User: The target is the VanZ-like domain-containing protein from Pseudomonadota, and its sequence, possibly one domain of the whole, is: MNQTRFNNYWQAAGWLGVGLIAYLSLTPAPPQINIENGDKFGHLAAYGLVTLWFAQLYTGLRQRILLAVGMVVLGIAMEYAQRATGYRTFDIADMIADGLGVAIGLLAAPPRLPNLLSWAEKRITRIF
The starting binder is a nanobody, numbered straight along the chain: EVQLVESGGGLVQAGGSLRLSCVASGIDIDGRFMAWYRQPPGNERDWVATIGETATHYADSVKGRFTVSRDNAKNTLYLQMNSLEPEDTATYYCWDHSKGIWGQGTLVTVSS

Predicted complex (target, then binder):
């Protein structure tokens, strides 16, 4: 993806997603999902979507390996931070869900699926 | 089958106290991430208090007045409510994070 004015915008949106993961992981009042292990699906979706977002910006193999490692490390770090709060639980199943989300996000990433950020950038540029 | 059943609600004068109970069946509550929520009449459900393995956390509106605890032998979560105000009038719910389940609720009415 070319370095453009929109690249900084897309980067900022991705980092807001990381910040949201951190906030939701540490809040004493997380979103209530009214099914058993519903929080595991939340973990998978959150890490998968953020990983997929960044994978549209970082298309090289080395960049995607670093992205995968970084997101997995984030998942592990959040579980230890949760244990440190005393009111959230340390749960290895959450780390597994995070890792599955990262894997799915990378598997769905371009070129397997179209680059939606490039498409959106073209549409915005045509309108302006 | 996992169930949470709240009790102990009722009518109380402002400044009074109540203790709510949430009896769990089908799970062991020891160390679990659980919480109390409340739904004032005509309003959305608000977070009240959270209890985990080693710590508790409270909404600012109830801090210092409410205490969440558990009795593992009775498999029961408690909410001790002191210095009650009319604004505390709500249906109070017990919630378990991992199972994603709620109790049926117990109504607390605080009159002035």
């Amino acid at each position: 993806m070319n370095q453009t004015r929109f690249n900084n915008y897309w980067q900022a949106a991705g980092w807001l997603g990381v910040g949201l993961i951190a906030y939701l992981s540490l809040t004493p009042a997380p979103p209530q999902i009214n099914i058993e292990n519903g929080d595991k699906f939340g973990h998978l979706a959150a890490y998968g979507l953020v990983t997929l977002w960044f994978a549209q910006l970082y298309t090289g193999l080395r960049q995607r390996i670093l992205l995968a490692v970084g997101m997995v490390v984030l998942g592990i770090a959040m579980e230890y931070a949760q244990r440190a709060t005393g009111y959230r639980t340390f749960d290895i199943a959450d780390m597994i869900a995070d890792g599955l989300g990262v894997a799915i996000g990378l598997l769905a990433a371009p070129p397997r699926l179209p680059n939606l950020l490039s498409w959106a950038e073209k549409r915005i540029t045509r309108i302006f | 089958e996992v169930q949470l059943v709240e009790s102990g609600g009722g009518l109380v004068q402002a400044g009074g106290s109540l203790r709510l109970s949430c009896v769990a069946s089908g799970i062991d509550i020891d160390g679990r991430f659980m919480a109390w929520y409340r739904q004032p009449p005509g309003n959305e459900r608000d977070w009240v208090a959270t209890i985990g393995e080693t710590a508790t956390h409270y909404a600012d509106s109830v801090k210092g007045r409410f205490t969440v605890s558990r009795d593992n032998a009775k498999n029961t979560l408690y909410l001790q409510m002191n210095s009650l105000e009319p604004e505390d009038t709500a249906t109070y719910y017990c919630w378990d994070h991992s199972k994603g389940i709620w109790g049926q609720g117990t109504l607390v009415t605080v009159s002035s």
Every structure and every shift in binding discussed here is predicted, not measured. To begin, I'd be much obliged if you could tell me whether E53Y+T54A+A55K improves the affinity of this binder for the target.

Model: No, affinity is predicted to drop, so the parent stays as it was. All three positions sit in CDR2, where the parent's backbone hydrogen-bonds to the target's G86 at each one, and A55 also rests against G86. The variant gets no placement that can be trusted, so its new contacts can't be read. One possible reason is size: tyrosine and lysine are both much bulkier than what a tight backbone pairing may tolerate here.

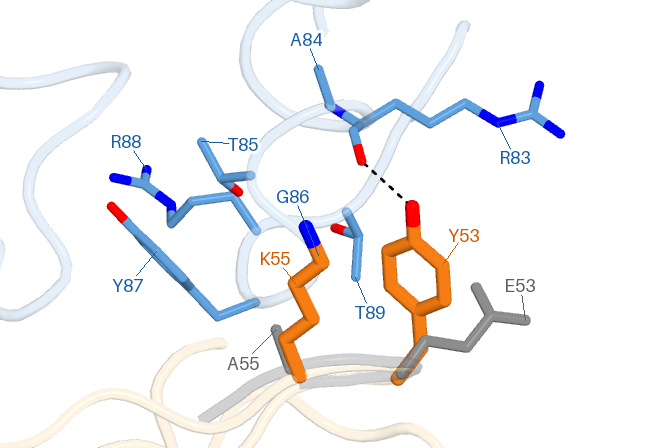
Close-up of E53Y and A55K near the target's G86 and Y87, with old side chains gray, new ones orange and the target's residues blue. Throughout, dashed lines are the polar contacts of just the one model drawn; the text counts only contacts that most of the models share.

User: How would binding to the target shift if the binder took on G31R+T50I+I51D?

Model: It would probably weaken, according to the predictions, and the parent is kept. In CDR1, G31 only grazes the target's T89. In CDR2, T50 hydrogen-bonds to the backbone of the target's P28 and touches P28 and Y87, while I51 brushes Y87. The variant's own pose is too uncertain to show what replaces these contacts. A likely factor is that isoleucine has no polar group with which to keep T50's hydrogen bond, though the three mutations can't be separated.

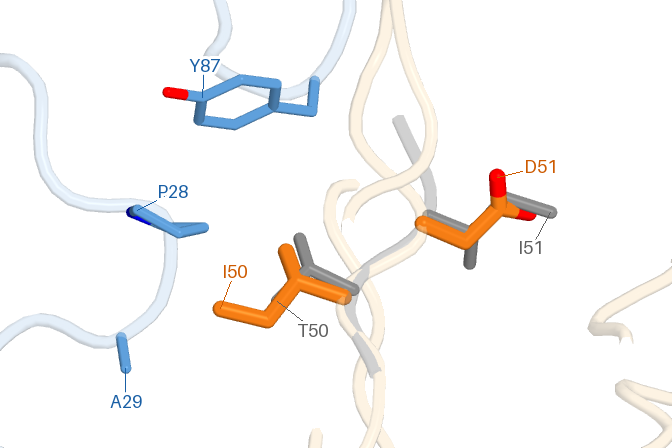
Close-up of T50I and I51D by the target's P28, A29 and Y87, with the variant laid onto the earlier design's pose.

User: Would one anticipate the T54V+S98G+G100D design to bind the target less well than the parent?

Model: Yes, weaker binding is anticipated from the modelling, and nothing is carried forward. T54 in CDR2 pairs backbone to backbone with the target's G86, and S98 in CDR3 does the same with the target's N37. G100, also in CDR3, lies lightly against the target's I33, N34 and I35. No reliable pose emerges for the variant. Perhaps the spot beside those loop residues has little room, since glycine has no side chain and aspartate does.

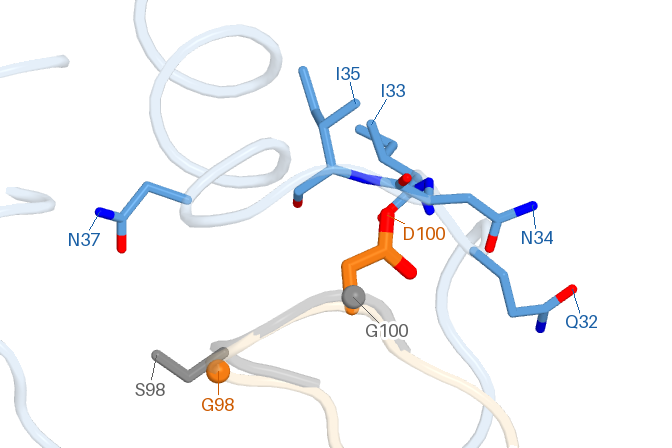
Close-up of S98G and G100D beside the target's I33, N34, I35 and N37, with the variant laid onto the earlier design's pose.

User: So if I introduce F33I+A55D+G100L, does binding go down?

Model: Yes, it is predicted to drop, and the parent is unchanged. F33 in CDR1 lies against the target's P28, P30 and R88. A55 meets G86 through its backbone and its small side chain, and G100 grazes the I33 to I35 stretch of the target. How the variant would sit is unclear. Isoleucine is greasy like phenylalanine but lacks the flat aromatic ring, which may matter against prolines and an arginine; the other two mutations could be equally to blame.

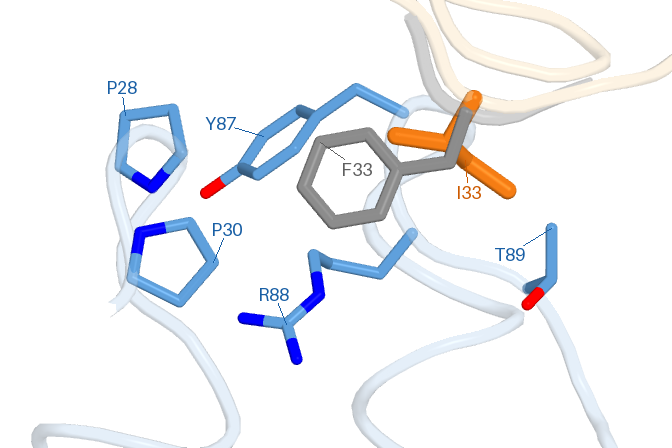
Close-up of F33I near the target's P28, P30 and R88, with the variant laid onto the earlier design's pose.

User: Verdict on G52R+S98Y+K99D?

Model: Detrimental, by prediction, so the parent remains. G52 in CDR2 lightly touches the target's G86 and Y87. In CDR3, S98 pairs through its backbone with the target's N37, and K99 does so with E36, where its side chain also forms a salt bridge. The variant has no dependable pose to compare. The clearest suspect is charge: K99D would set a negative side chain near the negative E36, turning attraction into probable repulsion.

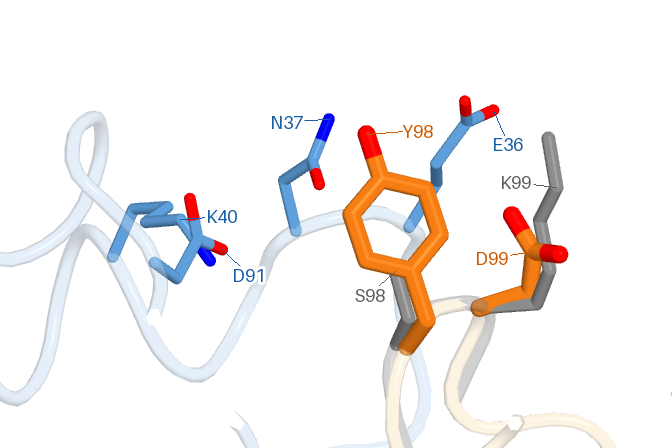
Close-up of S98Y and K99D near the target's E36 and N37, with the variant laid onto the earlier design's pose.

User: I'd be much obliged if you could tell me whether F33R+M34L+K99H improves the affinity of this binder for the target.

Model: No, the computed affinity falls, and the parent holds its place. F33 touches the target's P28, P30 and R88, whereas its CDR1 neighbour M34 makes no lasting contact with the target. K99 in CDR3 grips E36 by backbone and by salt bridge. The variant's contacts can't be stated with confidence. F33R would bring a second positive charge close to the target's R88, which plausibly hurts, but K99H is changed at the same time.

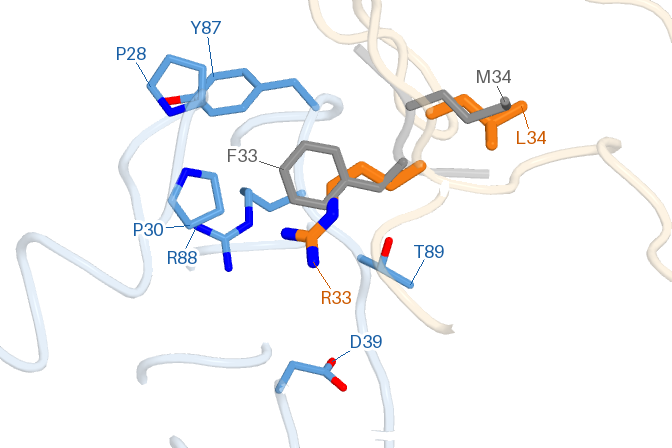
Close-up of F33R and M34L near the target's P28, P30 and R88.

User: How would binding to the target shift if the binder took on T50S+H97D+S98G?

Model: It would likely weaken, as modelled, and the parent goes on as before. T50 in CDR2 bonds to the backbone of the target's P28 and touches Y87. In CDR3, H97 lies against the target's D39, and S98 makes its backbone bond to N37. The variant lacks a trustworthy pose. H97D would place two negative groups near each other, at D39 and at position 97, which is a reasonable explanation but not an isolated one.

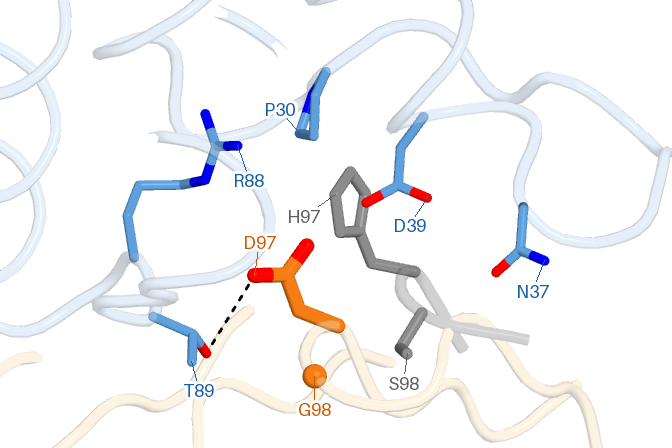
Close-up of H97D and S98G near the target's P30, N37 and D39.

User: Would one anticipate the F33V+G52A+T54Q design to bind the target less well than the parent?

Model: Yes, weaker binding is expected on the predictions, and the parent is retained. F33 covers the target's P28, P30 and R88 from CDR1. In CDR2, G52 skims G86 and Y87, and T54 holds G86 through its backbone. Again, the variant's placement is too doubtful to give new contacts. Valine is much smaller than phenylalanine, so it probably covers less of that surface, though either CDR2 mutation might contribute.

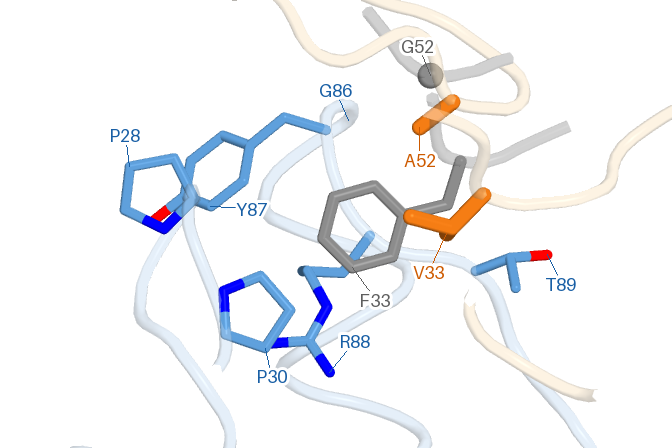
Close-up of F33V and G52A near the target's P28, P30, G86 and R88.

User: So if I introduce F33I+T50Y+A55S, does binding go down?

Model: Yes, a drop is predicted, leaving the parent in place. F33 sits over the target's P28, P30 and R88, T50 bonds to the backbone of P28 and touches Y87, and A55 rests on G86 while pairing with its backbone. No firm pose is available for the variant. Tyrosine is far larger than threonine, so crowding at position 50 is one plausible cause, with F33I and A55S also in play.

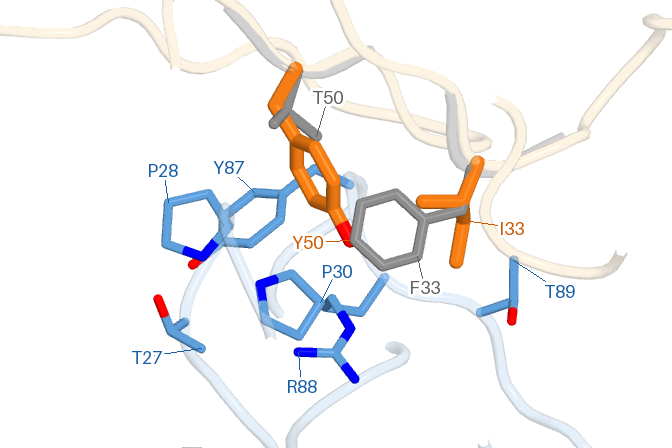
Close-up of F33I and T50Y near the target's P28, Y87 and R88, with the variant laid onto the earlier design's pose.

User: Verdict on F33Q+M34L+E53Y?

Model: Beneficial, and by a large margin in the predictions; all three mutations carry forward into a new parent. In CDR1, F33 lay against the target's P28, P30 and R88. Q33 gives up the prolines but touches R88, hydrogen-bonds to it, and also bonds to the backbone of T89. L34 still has no steady contact, and Y53 in CDR2 keeps the backbone pairing with G86. A polar, uncharged side chain plausibly suits R88, but the gain belongs to the trio, as no design here isolates Q33.

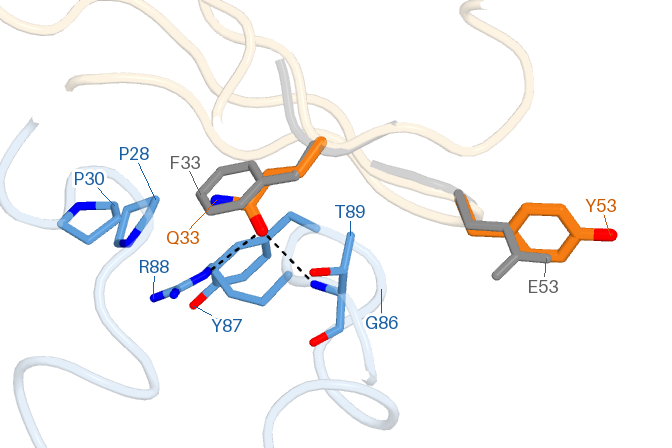
Close-up of F33Q and E53Y near the target's G86, R88 and T89.

User: I'd be much obliged if you could tell me whether I51E+Y53D+W95R improves the affinity of this binder for the target.

Model: No, affinity is predicted to drop sharply, so the new parent stands. In CDR2, E51 still grazes the target's Y87, and D53 keeps the backbone bond to G86. The upheaval is in CDR3: W95 lay against the target's Q32 and N34, while R95 hydrogen-bonds to both and to the backbone of I33. Meanwhile Y37 loses Q32, H97 trades D39 for P30, and S98 loses its backbone bond to N37. The new polar bonds apparently don't make up for losing the broad aromatic tryptophan and its neighbours' contacts.

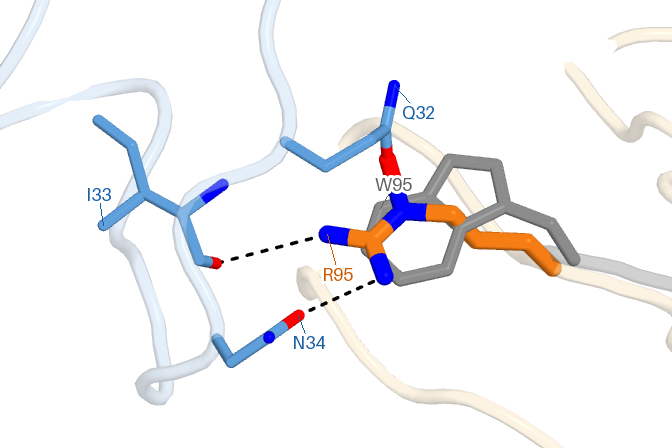
Close-up of W95R near the target's Q32, I33 and N34.

User: How would binding to the target shift if the binder took on Y53D+T54K+A55G?

Model: It would probably not shift: the prediction is about level, and the parent is kept. All three CDR2 residues still pair with the target's G86 through their backbones. G55 gives up the small side-chain contact A55 had with G86, and in CDR3 H97 gains a contact with P30. Keeping the backbone pairing probably explains why such different side chains are tolerated together.

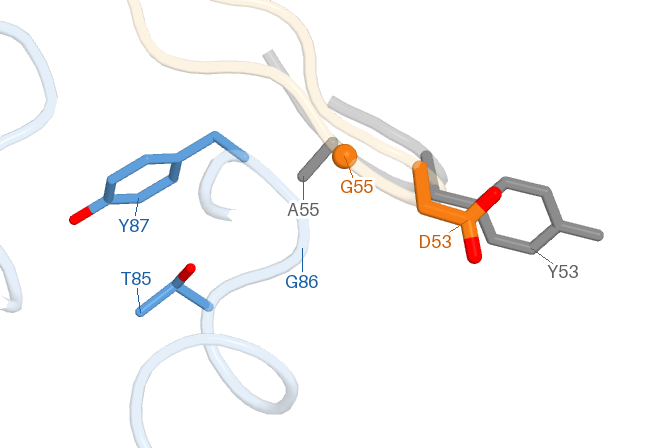
Close-up of Y53D and A55G near the target's T85, G86 and Y87.

User: Would one anticipate the T54G+A55G+K99H design to bind the target less well than the parent?

Model: Yes, weaker binding is anticipated by the model, and the parent survives. G54 and G55 both keep their backbone bonds to the target's G86, though A55's side-chain contact goes. In CDR3, H99 still touches E36 but loses both the salt bridge and the backbone bond that K99 made. H97 picks up P30. The weakened hold on E36 is the likeliest reason, since histidine carries much less positive charge than lysine near neutral pH.

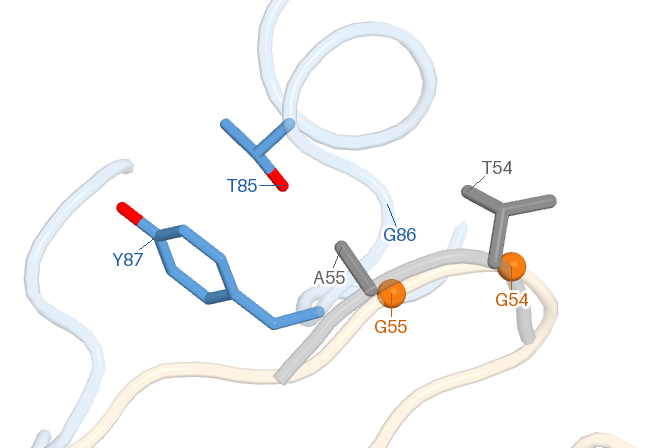
Close-up of T54G and A55G near the target's T85, G86 and Y87.

User: So if I introduce G31A+I51A+Y53F, does binding go down?

Model: Yes, it is predicted to go down, and the parent is untouched. Yet the contacts hardly move. A31 in CDR1 still skims the target's T89, A51 in CDR2 still skims Y87, and F53 keeps its backbone bond to G86. H97 even gains P30. These contacts don't explain the loss, and the three mutations can't be told apart.

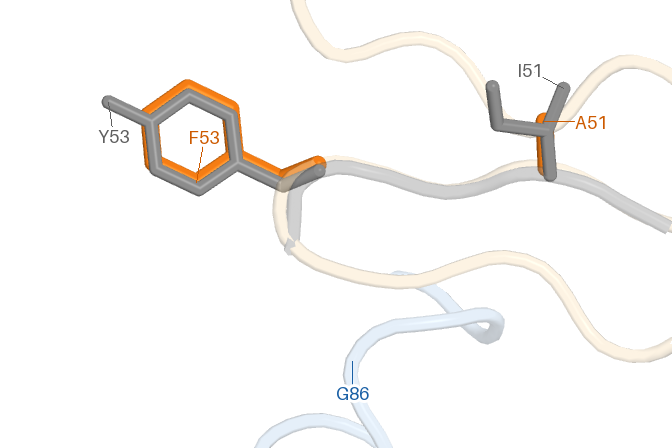
Close-up of I51A and Y53F near the target's G86.

User: Verdict on T50V+Y53F+G100S?

Model: Detrimental, on the computed evidence; the parent stays. V50 in CDR2 touches the target's P28 and Y87 but loses T50's hydrogen bond to the backbone of P28, as expected for a side chain with no polar group. F53 still pairs with G86, and Q33 gains Y87. In CDR3, S100 now grazes I33, I35, G38 and D39, while S98 loses its backbone bond to N37 and K99 loses its backbone bond to E36 and its contact there. The damage is thus spread over two loops.

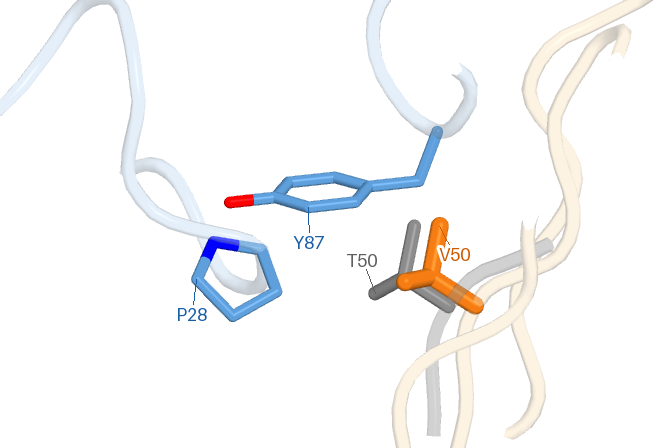
Close-up of T50V near the target's P28 and Y87.

User: I'd be much obliged if you could tell me whether T50I+T54F+H97Y improves the affinity of this binder for the target.

Model: No, affinity is predicted to fall, and the parent carries on. Two of the mutations add contact: F54 in CDR2 reaches the target's T85 and G86 while keeping its backbone bond, and Y97 in CDR3 touches P30 as well as D39. I50 gains Y87 but loses the hydrogen bond to the backbone of P28. That lost bond is the one visible cost, and may outweigh the added surface.

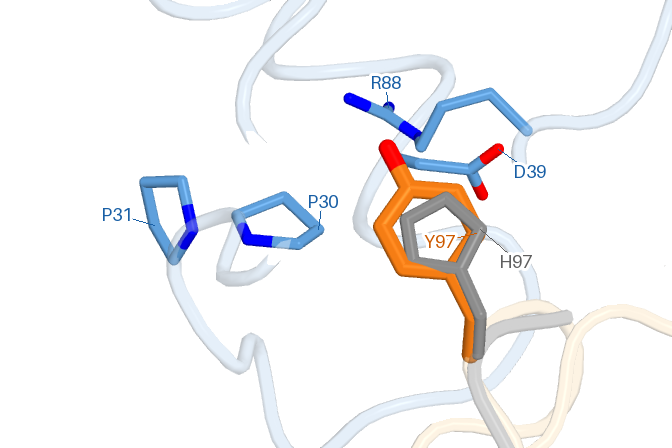
Close-up of H97Y near the target's P30, P31, D39 and R88.

User: How would binding to the target shift if the binder took on Y53D+A55G+K99G?

Model: It would probably strengthen, and all three mutations are carried into the parent. D53 in CDR2 keeps the backbone bond to the target's G86, touches T89, and adds a side-chain hydrogen bond to the backbone of F90. G55 keeps its backbone bond to G86. In CDR3, G99 drops the salt bridge with E36 but keeps the backbone bond. T50 gains Y87 and H97 gains P30, while Q33 loses its bond to the backbone of T89. The new hold by D53 may outweigh the losses. Y53D and A55G came out level alongside T54K, so the gain can't be pinned on them, or on K99G, alone.

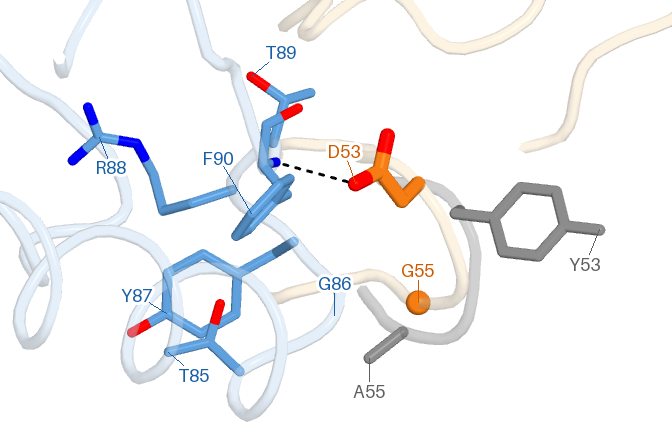
Close-up of Y53D and A55G near the target's G86, T89 and F90.

User: Which design is the best overall, then?

Model: The one just described. It differs from the starting binder by F33Q+M34L+E53D+A55G+K99G and is predicted to bind far more strongly, with moderate confidence in its modelled interface. Its sequence is: EVQLVESGGGLVQAGGSLRLSCVASGIDIDGRQLAWYRQPPGNERDWVATIGDTGTHYADSVKGRFTVSRDNAKNTLYLQMNSLEPEDTATYYCWDHSGGIWGQGTLVTVSS

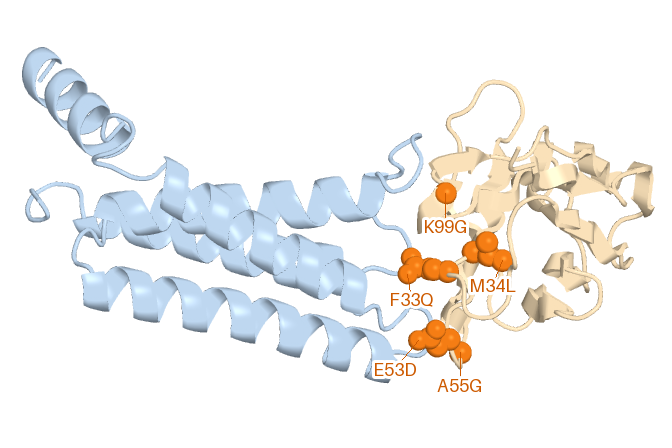
The whole final complex, with the target pale blue, the binder pale orange and the side chains that differ from the start as orange spheres.

User: So what does this target want from a binder?

Model: The predictions favor a CDR2 whose backbone pairs with the target's G86 at positions 53, 54 and 55. Small residues look safest at 55: glycine appears in the best design, while lysine, aspartate and serine appear only in weaker ones. At 53, aspartate can reach T89 and F90, but it can't rescue a design damaged elsewhere. T54 is best left alone; only lysine there came out level.

Keep T50, which bonds to the backbone of the target's P28. Isoleucine, valine, serine and tyrosine all came with losses. At 33, facing R88, the predictions favor polar, uncharged glutamine over isoleucine, valine or arginine, though it was only tried in company.

In CDR3, keep W95 as a broad aromatic against Q32 and N34, and H97 near P30 and D39. Leave S98 and G100 as they are, since every design that changed them was predicted weaker. At 99, the backbone bond to E36 seems to matter more than the lysine's salt bridge, because glycine is tolerated in the best design; avoid aspartate, which would face E36 with like charge. Most of these mutations were tested in groups, so each preference is a lead to test singly, not a settled rule.